A binder at this site must cover exposed aromatic rings while accommodating the charged side chains around them, so it needs both nonpolar surface and well-placed polar groups. The target is a PadR N-terminal domain-containing transcription regulator from Alicyclobacillaceae, and the binder is a nanobody.

Target sequence: MAKERSVPGKQNRHLPAFLLLFLTEQDAHGGALWNQISAIMPDHWEIDSGAVYRVLRDLEERGCVTSYWNTDDAGPAKRLYHLTETGQRELHLWYEDIKIRKRNLELFIQKYDSYYP

Starting nanobody: QVQLVESGGGLVQPGGSLRLSCAASGRGSSDLSRSWKAWFRQAPGQGLEAVATIYASDSNTYYADSVKGRFTISRDNSKNTLYLQMNSLRAEDTAVYYCAAIPGSNPENQYWGQGTLVTVSS

Predicted starting complex, target first:
């Protein structure tokens, strides 16, 4: 969730991209994915674990991931997610879009810095 | 605080049918709308097997290959109850059947029933 001093706008825009990216290595449950995204985010940014679950459901409905139960380990049953070929294609589209956004954000910072040395 | 109670198990002949019910009650049971609701089973000497799953806020259902076409999971949200209709029962369906509710946003906080025995025998 956004902190009190955050700017307007969606905080989790790229969450689907990161979830697809993390699933490229191996199948994972939502808790593991939440830990992975939390580890790379700035300390003042909080990712709601519920948001992770909602995005995973949307990705499954659109065929980008599939899921199944794993009960082989001791402890709680885990819902594992698997990246599909459709999900790999969506991940690539995210990658290309993110490259464009990165360049645009770098230009913004460069322009700002030129005004406030 | 959430309690799940299964009922409807018993002895049945091969080819017969049973309907299992799982009633949810207790503090917090109304908050399971965004959870997986599922039936698992454990046959004697075997591991736990996921049988059927439904996500409570939409109608997506999933079935083990061994029961597809014979079992149907459903729910009645007004009664906070999950069902498993089991048709064309076979001896290999003999197991203790467990109801589970697994919140999507907090899946480590799972709720399990105590199980109901289904015996399929002549």
């Amino acid at each position: 969730m956004a902190k009190e001093r955050s700017v307007p706008g969606k905080q989790n825009r790229h969450l689907p991209a990161f979830l697809l990216l993390f699933l490229t290595e191996q199948d994972a449950h939502g808790g593991a994915l939440w830990n992975q995204i939390s580890a790379i985010m700035p300390d003042h940014w909080e990712i709601d674990s519920g948001a992770v679950y909602r995005v995973l459901r949307d990705l499954e409905e659109r065929g980008c991931v599939t899921s199944y139960w794993n009960t082989d380990d001791a402890g709680p049953a885990k819902r594992l997610y698997h990246l599909t070929e459709t999900g790999q294609r969506e991940l690539h589209l995210w990658y290309e879009d993110i490259k464009i956004r990165k360049r645009n954000l770098e230009l913004f910072i460069q322009k700002y810095d030129s005004y406030y040395p | 605080q959430v309690q799940l109670v299964e009922s409807g198990g018993g002895l049945v002949q091969p080819g017969g049918s049973l309907r299992l019910s799982c009633a949810a009650s207790g503090r917090g049971s109304s908050d399971l709308s965004r959870s997986w609701k599922a039936w698992f089973r454990q046959a004697p000497g075997q591991g736990l097997e996921a049988v059927a799953t439904i996500y409570a806020s939409d109608s997506n259902t999933y079935y083990a290959d061994s029961v597809k076409g014979r079992f149907t999971i459903s729910r009645d949200n007004s009664k906070n109850t999950l069902y498993l209709q089991m048709n064309s029962l076979r001896a290999e369906d003999t197991a203790v059947y467990y109801c589970a509710a697994i919140p999507g946003s907090n899946p480590e906080n799972q709720y399990w029933g105590q199980g109901t025995l289904v015996t399929v025998s002549s």

All structures and binding effects described here are computed, not measured. Residues are numbered sequentially along each chain rather than by an antibody scheme. Each round makes one edit to the best design so far and is judged against that design.

## Round 1: Q110M

Q: What happens when Q110, in the binder's CDR3 loop, becomes methionine?

A: Q110M underperforms in silico and is dropped. Methionine has a similar reach to glutamine but lacks its hydrogen-bonding amide. Neither this variant nor the start can be placed reliably on the target, so contacts cannot explain the difference.

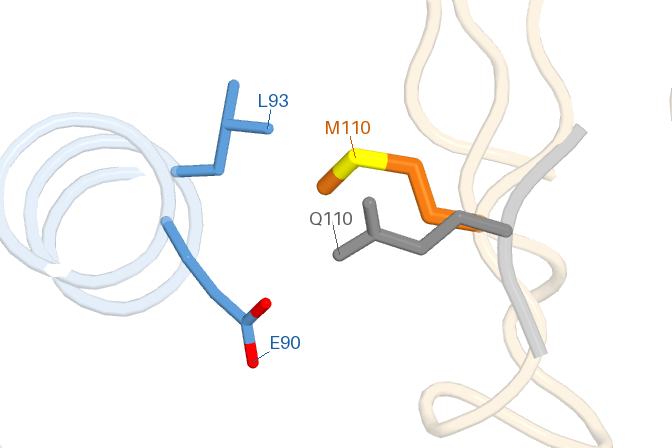
Q110M near target E90 and L93, with the old binder laid onto the new pose, the old side chain gray, the new one orange and target residues blue. Only one of the repeated predictions is pictured each time, with dashes for its possible hydrogen bonds; the discussion ignores those that don't recur across predictions.

## Round 2: G104L

Q: How does the binder fare with leucine in place of G104 in CDR3?

A: G104L is predicted to be beneficial and is carried forward. The binder now adopts a well-defined pose, with L104 against target Y53 and R57. Leucine probably supplies what glycine cannot: a nonpolar surface to meet the tyrosine ring and the hydrocarbon stem of arginine. It may also make the loop less flexible.

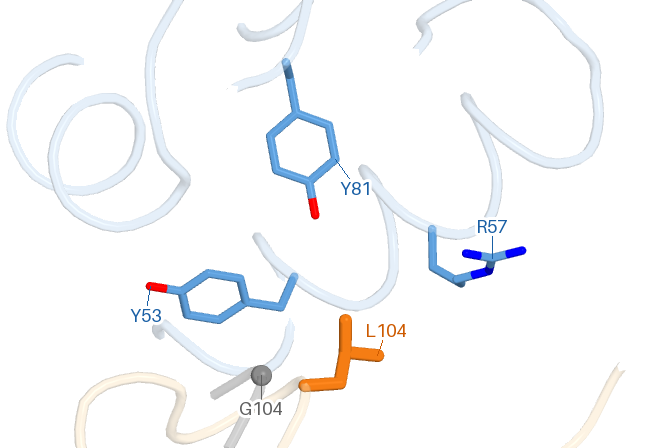
G104L with target Y53, R57 and Y81.

## Round 3: Q110L

Q: What does leucine do at binder position 110?

A: The calculation strongly disfavors Q110L. In the best design so far, Q110 rests on target P76 and hydrogen-bonds to the backbone of A77. Leucine cannot make that side-chain bond, which may be why the variant has no dependable pose.

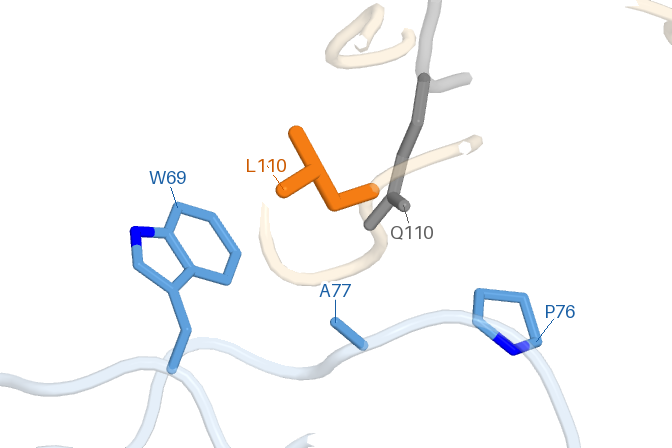
Q110L with target W69, P76 and A77.

## Round 4: Q110V

Q: How does the smaller valine compare with binder Q110?

A: Q110V underperforms by a wide margin in silico, and the binder's placement becomes uncertain. Valine is short, branched and nonpolar, so it has no side-chain hydrogen bond to offer target A77 and may also fall short of P76.

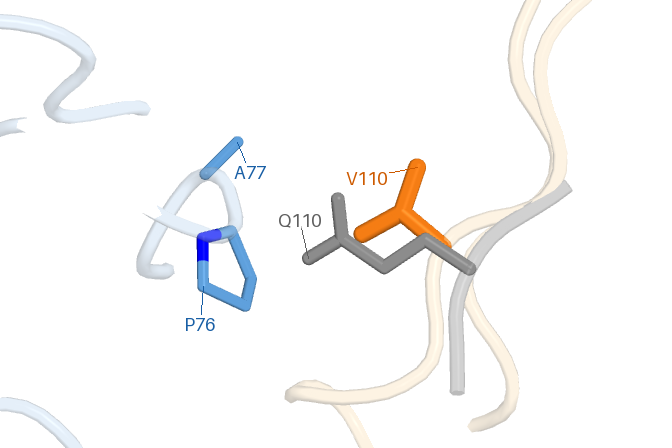
Q110V laid onto the earlier pose, beside target P76 and A77.

## Round 5: S105Y

Q: What follows from enlarging the binder's CDR3 residue S105 to tyrosine?

A: S105Y is predicted to be neutral, so serine stays. Serine only grazes target G50 and Y53, whereas tyrosine lies against both and reaches R54. The added contact brings no clear predicted gain, perhaps because fitting the large ring carries a cost of its own.

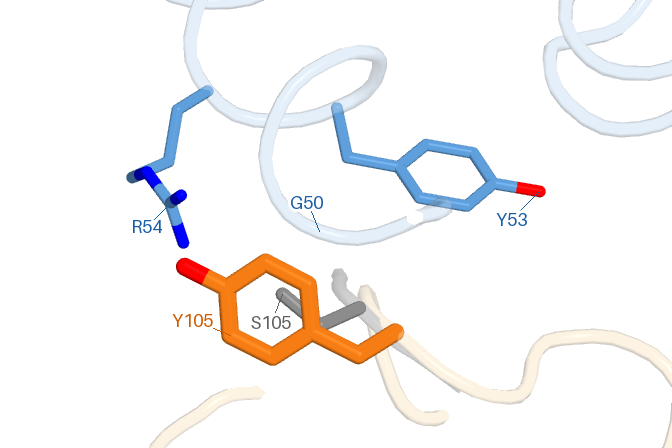
S105Y with target G50, Y53 and R54.

## Round 6: Y62A

Q: What if Y62, in the binder's CDR2, is trimmed to alanine?

A: Y62A performs about the same in silico and is not kept. Tyrosine makes only glancing contact with target S67 and R79, and alanine has no lasting contact. In this pose, the ring seems to contribute little.

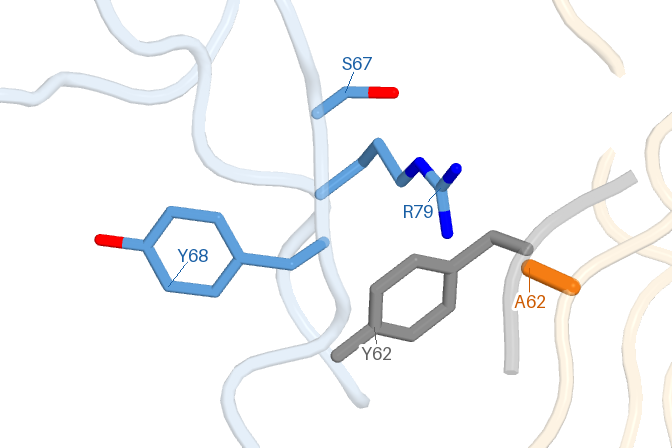
Y62A with target S67, Y68 and R79.

## Round 7: P107L

Q: How does the binder respond when P107 in CDR3 becomes leucine?

A: P107L is predicted to be strongly deleterious. Proline sits against target Y53, while the leucine variant finds no reliable pose. Both residues are nonpolar, so the loss may reflect proline's compact shape or the way its ring restrains the backbone.

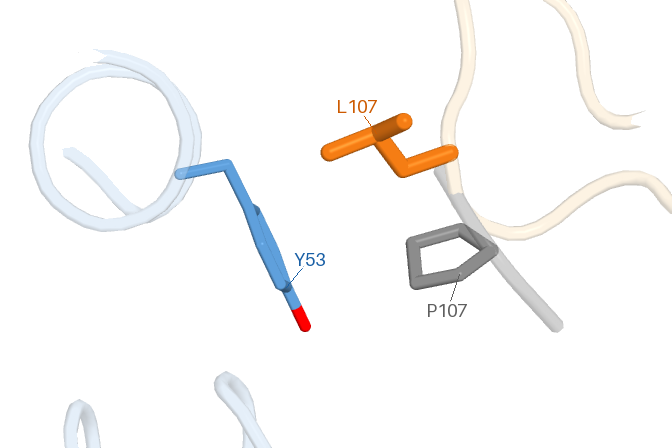
P107L laid onto the earlier pose, beside target Y53.

## Round 8: N60G

Q: What is the effect of glycine in place of N60 in the binder's CDR2?

A: N60G is heavily disfavored by the calculation. Asparagine merely brushes target R57 and E61, yet with glycine the complex is no longer well defined. Such light contacts do not explain so large an effect; glycine may loosen the loop.

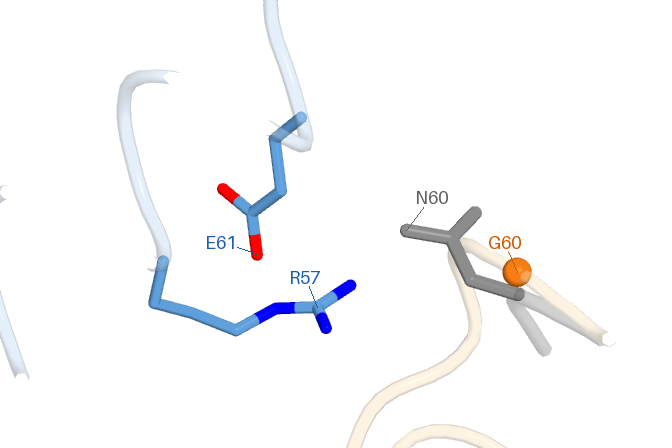
N60G laid onto the earlier pose, beside target R57 and E61.

## Round 9: Q110R

Q: How does a positively charged arginine fare in place of binder Q110?

A: Q110R greatly underperforms in silico. Glutamine's fit against target P76 and A77 gives way to an uncertain pose. Arginine can donate hydrogen bonds, but its length and charge may not suit a spot that a neutral amide fits.

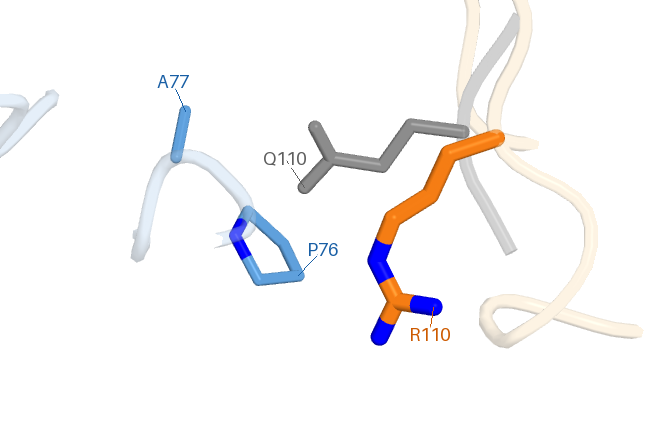
Q110R laid onto the earlier pose, beside target P76 and A77.

## Round 10: P107F

Q: What happens with an aromatic ring in place of binder P107?

A: The calculation sharply disfavors P107F. Phenylalanine could in principle stack on target Y53, proline's partner, but no trustworthy pose emerges. As with leucine, a larger nonpolar group seems a poor substitute for proline's geometry.

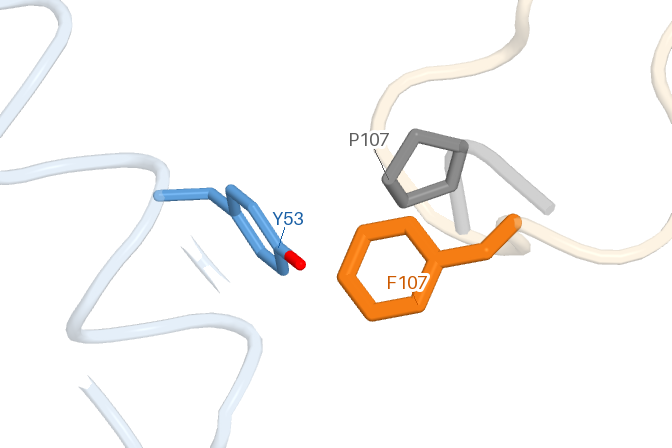
P107F laid onto the earlier pose, beside target Y53.

## Round 11: S105L

Q: What does leucine do in place of binder S105?

A: S105L outperforms the best design so far in silico and joins G104L. Serine's faint contact with target G50 and Y53 becomes firm packing against G50. Glycine leaves the surface of a helix open, and leucine may fit that patch more comfortably than the bulkier tyrosine does.

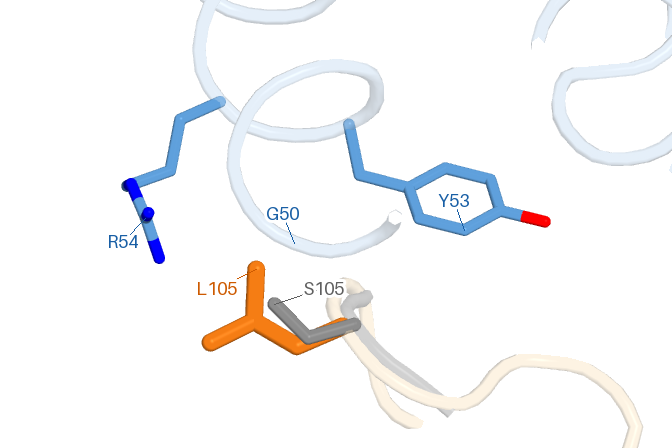
S105L with target G50, Y53 and R54.

## Round 12: W36E

Q: What if W36, in the binder's CDR1, becomes glutamate?

A: W36E is predicted to be deleterious. Both side chains lie against target W69 and R79, but the pose shifts. Binder L105 moves from target G50 to S49, binder P107 leaves target Y53 for H29 and K78, and binder Q110 loses its packing against target A77. Any attraction between glutamate and R79 apparently fails to make up for the broad tryptophan ring.

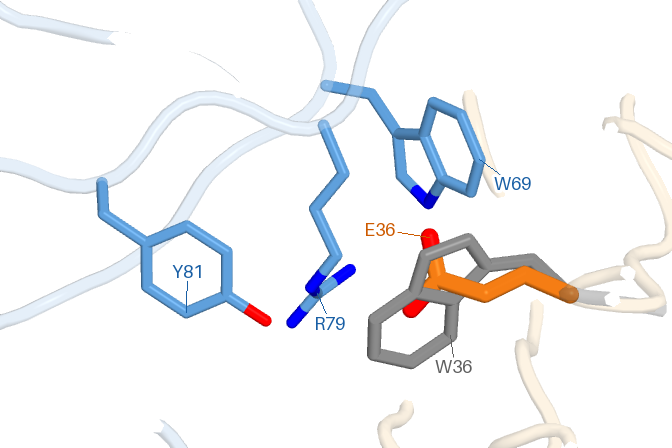
W36E with target W69, R79 and Y81, the old binder laid onto the new pose.

## Round 13: I102W

Q: How does tryptophan compare with I102 in the binder's CDR3?

A: I102W underperforms severely in silico. Isoleucine nestles against target W69, whereas the variant cannot be placed with confidence. The much larger side chain probably crowds a space that isoleucine already fills.

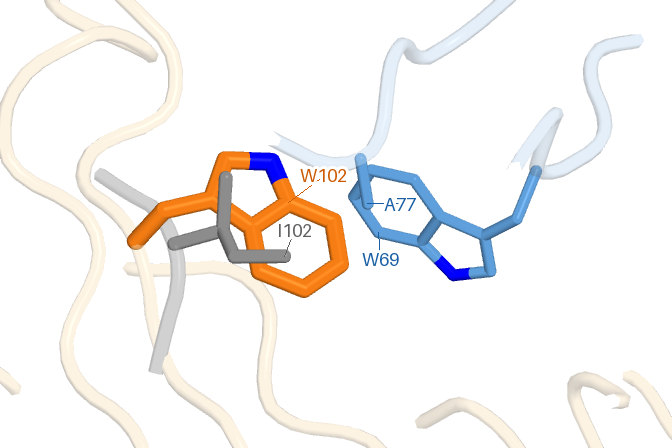
I102W laid onto the earlier pose, beside target W69 and A77.

## Round 14: N60F

Q: What is the effect of phenylalanine in place of binder N60?

A: N60F is strongly favored by the calculation and is carried forward. Where asparagine only skims target R57 and E61, phenylalanine presses against R57, plausibly because an aromatic face suits arginine's flat, positively charged tip.

The pose also shifts. Binder Y55 moves from target R57 to Y53, binder W36 also reaches that tyrosine, and binder A38 meets target W69. Binder L48 gives up its backbone hydrogen bond to target T71, and binder L105 leaves target G50. The predicted gain may therefore reflect this wider repacking as well as the new ring.

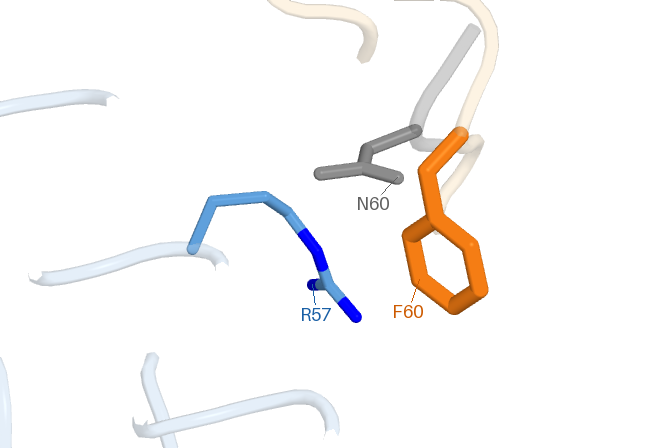
N60F with target R57, the old binder laid onto the new pose.

## Round 15: I102E

Q: What happens when binder I102 becomes glutamate?

A: I102E is predicted to be highly deleterious, leaving no settled pose. Isoleucine offers target W69 a nonpolar surface, while glutamate would probably have to shed water from its charge to sit there. Together with I102W, this suggests that both size and polarity matter here.

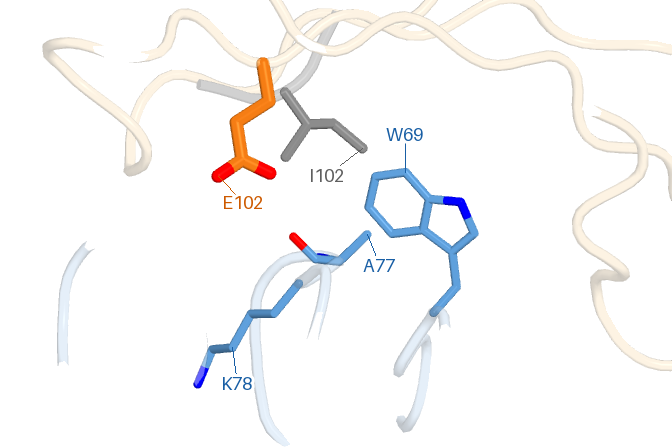
I102E laid onto the earlier pose, beside target W69, A77 and K78.

## Round 16: R34H

Q: How does histidine fare in place of R34 in the binder's CDR1?

A: The calculation is largely indifferent to R34H, and arginine stays. R34 hydrogen-bonds to target S49, while histidine makes no persistent contact. That bond seems to be worth little, perhaps because water can satisfy the same groups.

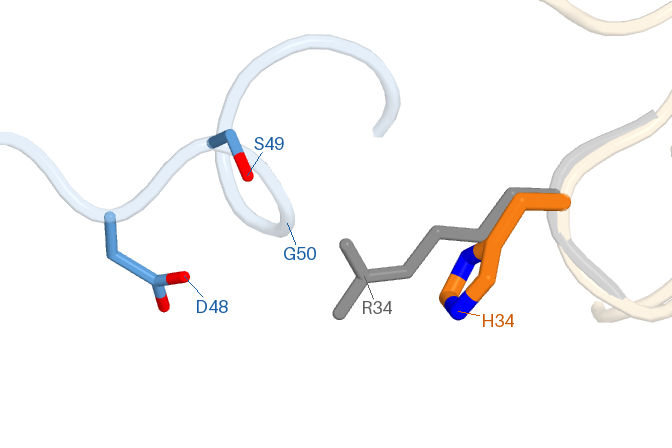
R34H with target D48, S49 and G50.

## Round 17: Q110K

Q: What does lysine do in place of binder Q110?

A: Q110K is strongly disfavored by the calculation. Glutamine still lies on target P76 and bonds to the A77 backbone, but the lysine variant has no convincing pose. Its charge may be unwelcome near target K78. Since uncharged replacements also lose, the simpler inference is that the amide itself matters.

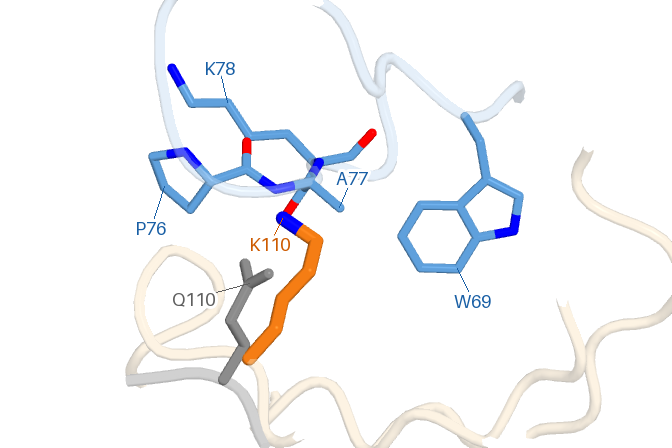
Q110K laid onto the earlier pose, beside target W69, P76, A77 and K78.

## Round 18: D58F

Q: What follows from changing D58, in the binder's CDR2, to phenylalanine?

A: D58F greatly underperforms in silico. Aspartate touches target Y53 and hydrogen-bonds to it, whereas phenylalanine finds no stable partner. Binder W36 loses target Y53, binder L104 loses target V52, and binder R34 comes close to the like-charged target R54. New packing of binder F60 on target E60 and binder L105 on target G30 does not compensate. The aspartate's bond probably helps align the surrounding interface.

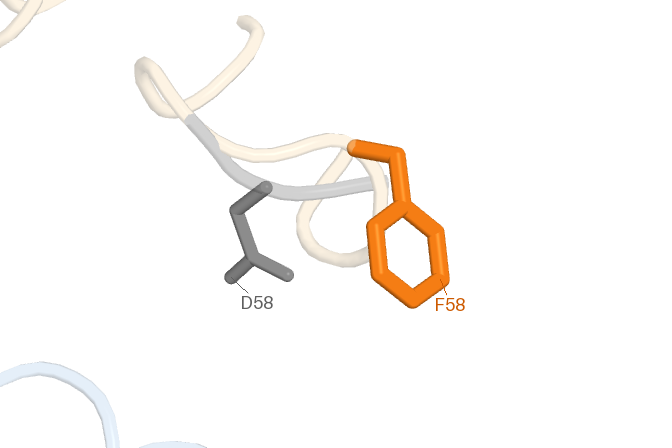
D58F with the old binder laid onto the new pose and no target residue near enough to draw.

## What this target wants

The best design overall is the one from round 14. It carries N60F, G104L and S105L, has a confidently predicted interface, and far outperforms the start in silico.

Final nanobody: QVQLVESGGGLVQPGGSLRLSCAASGRGSSDLSRSWKAWFRQAPGQGLEAVATIYASDSFTYYADSVKGRFTISRDNSKNTLYLQMNSLRAEDTAVYYCAAIPLLNPENQYWGQGTLVTVSS

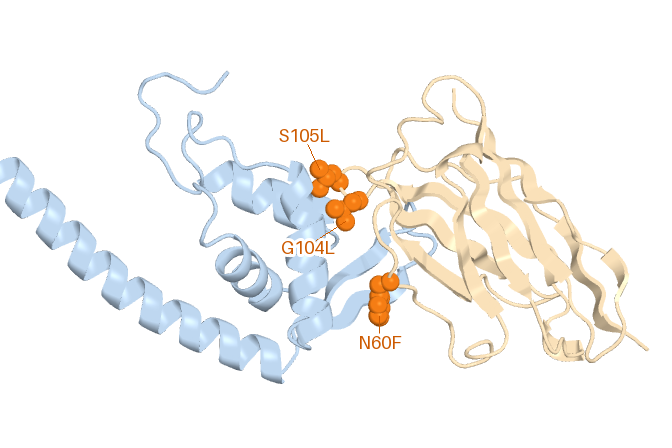
The whole final complex, with the target pale blue, the binder pale orange and the side chains that differ from the start as orange spheres.

The predictions favor nonpolar side chains against the target's helices. In the final model, binder L104 covers target G30, V52 and Y53 and shares a backbone hydrogen bond with G31. Binder L105 meets target G31, W34 and V52, while the aromatic binder F60 lies against target R57. On the target's strands, W69 is surrounded by binder W36, A38, F40, A50, T53 and I102. Of these, only 36 and 102 are tested, and the calculation prefers a broad ring at 36 and a medium-sized aliphatic group at 102.

The predictions also favor keeping binder D58 for its hydrogen bond to target Y53, binder Q110 for its bond to the target A77 backbone, and the compact binder P107, now against target H29 and K78. Binder R34 tolerates histidine. Binder Y62 tolerates alanine in an earlier pose, but it hydrogen-bonds to target R57 and E60 in the final one, so that tolerance may not carry over.

The binder changes to avoid, by these predictions, are glutamate at 36 or 102, tryptophan at 102, glycine at 60, phenylalanine at 58, larger nonpolar groups at 107, and nonpolar or positively charged replacements for Q110.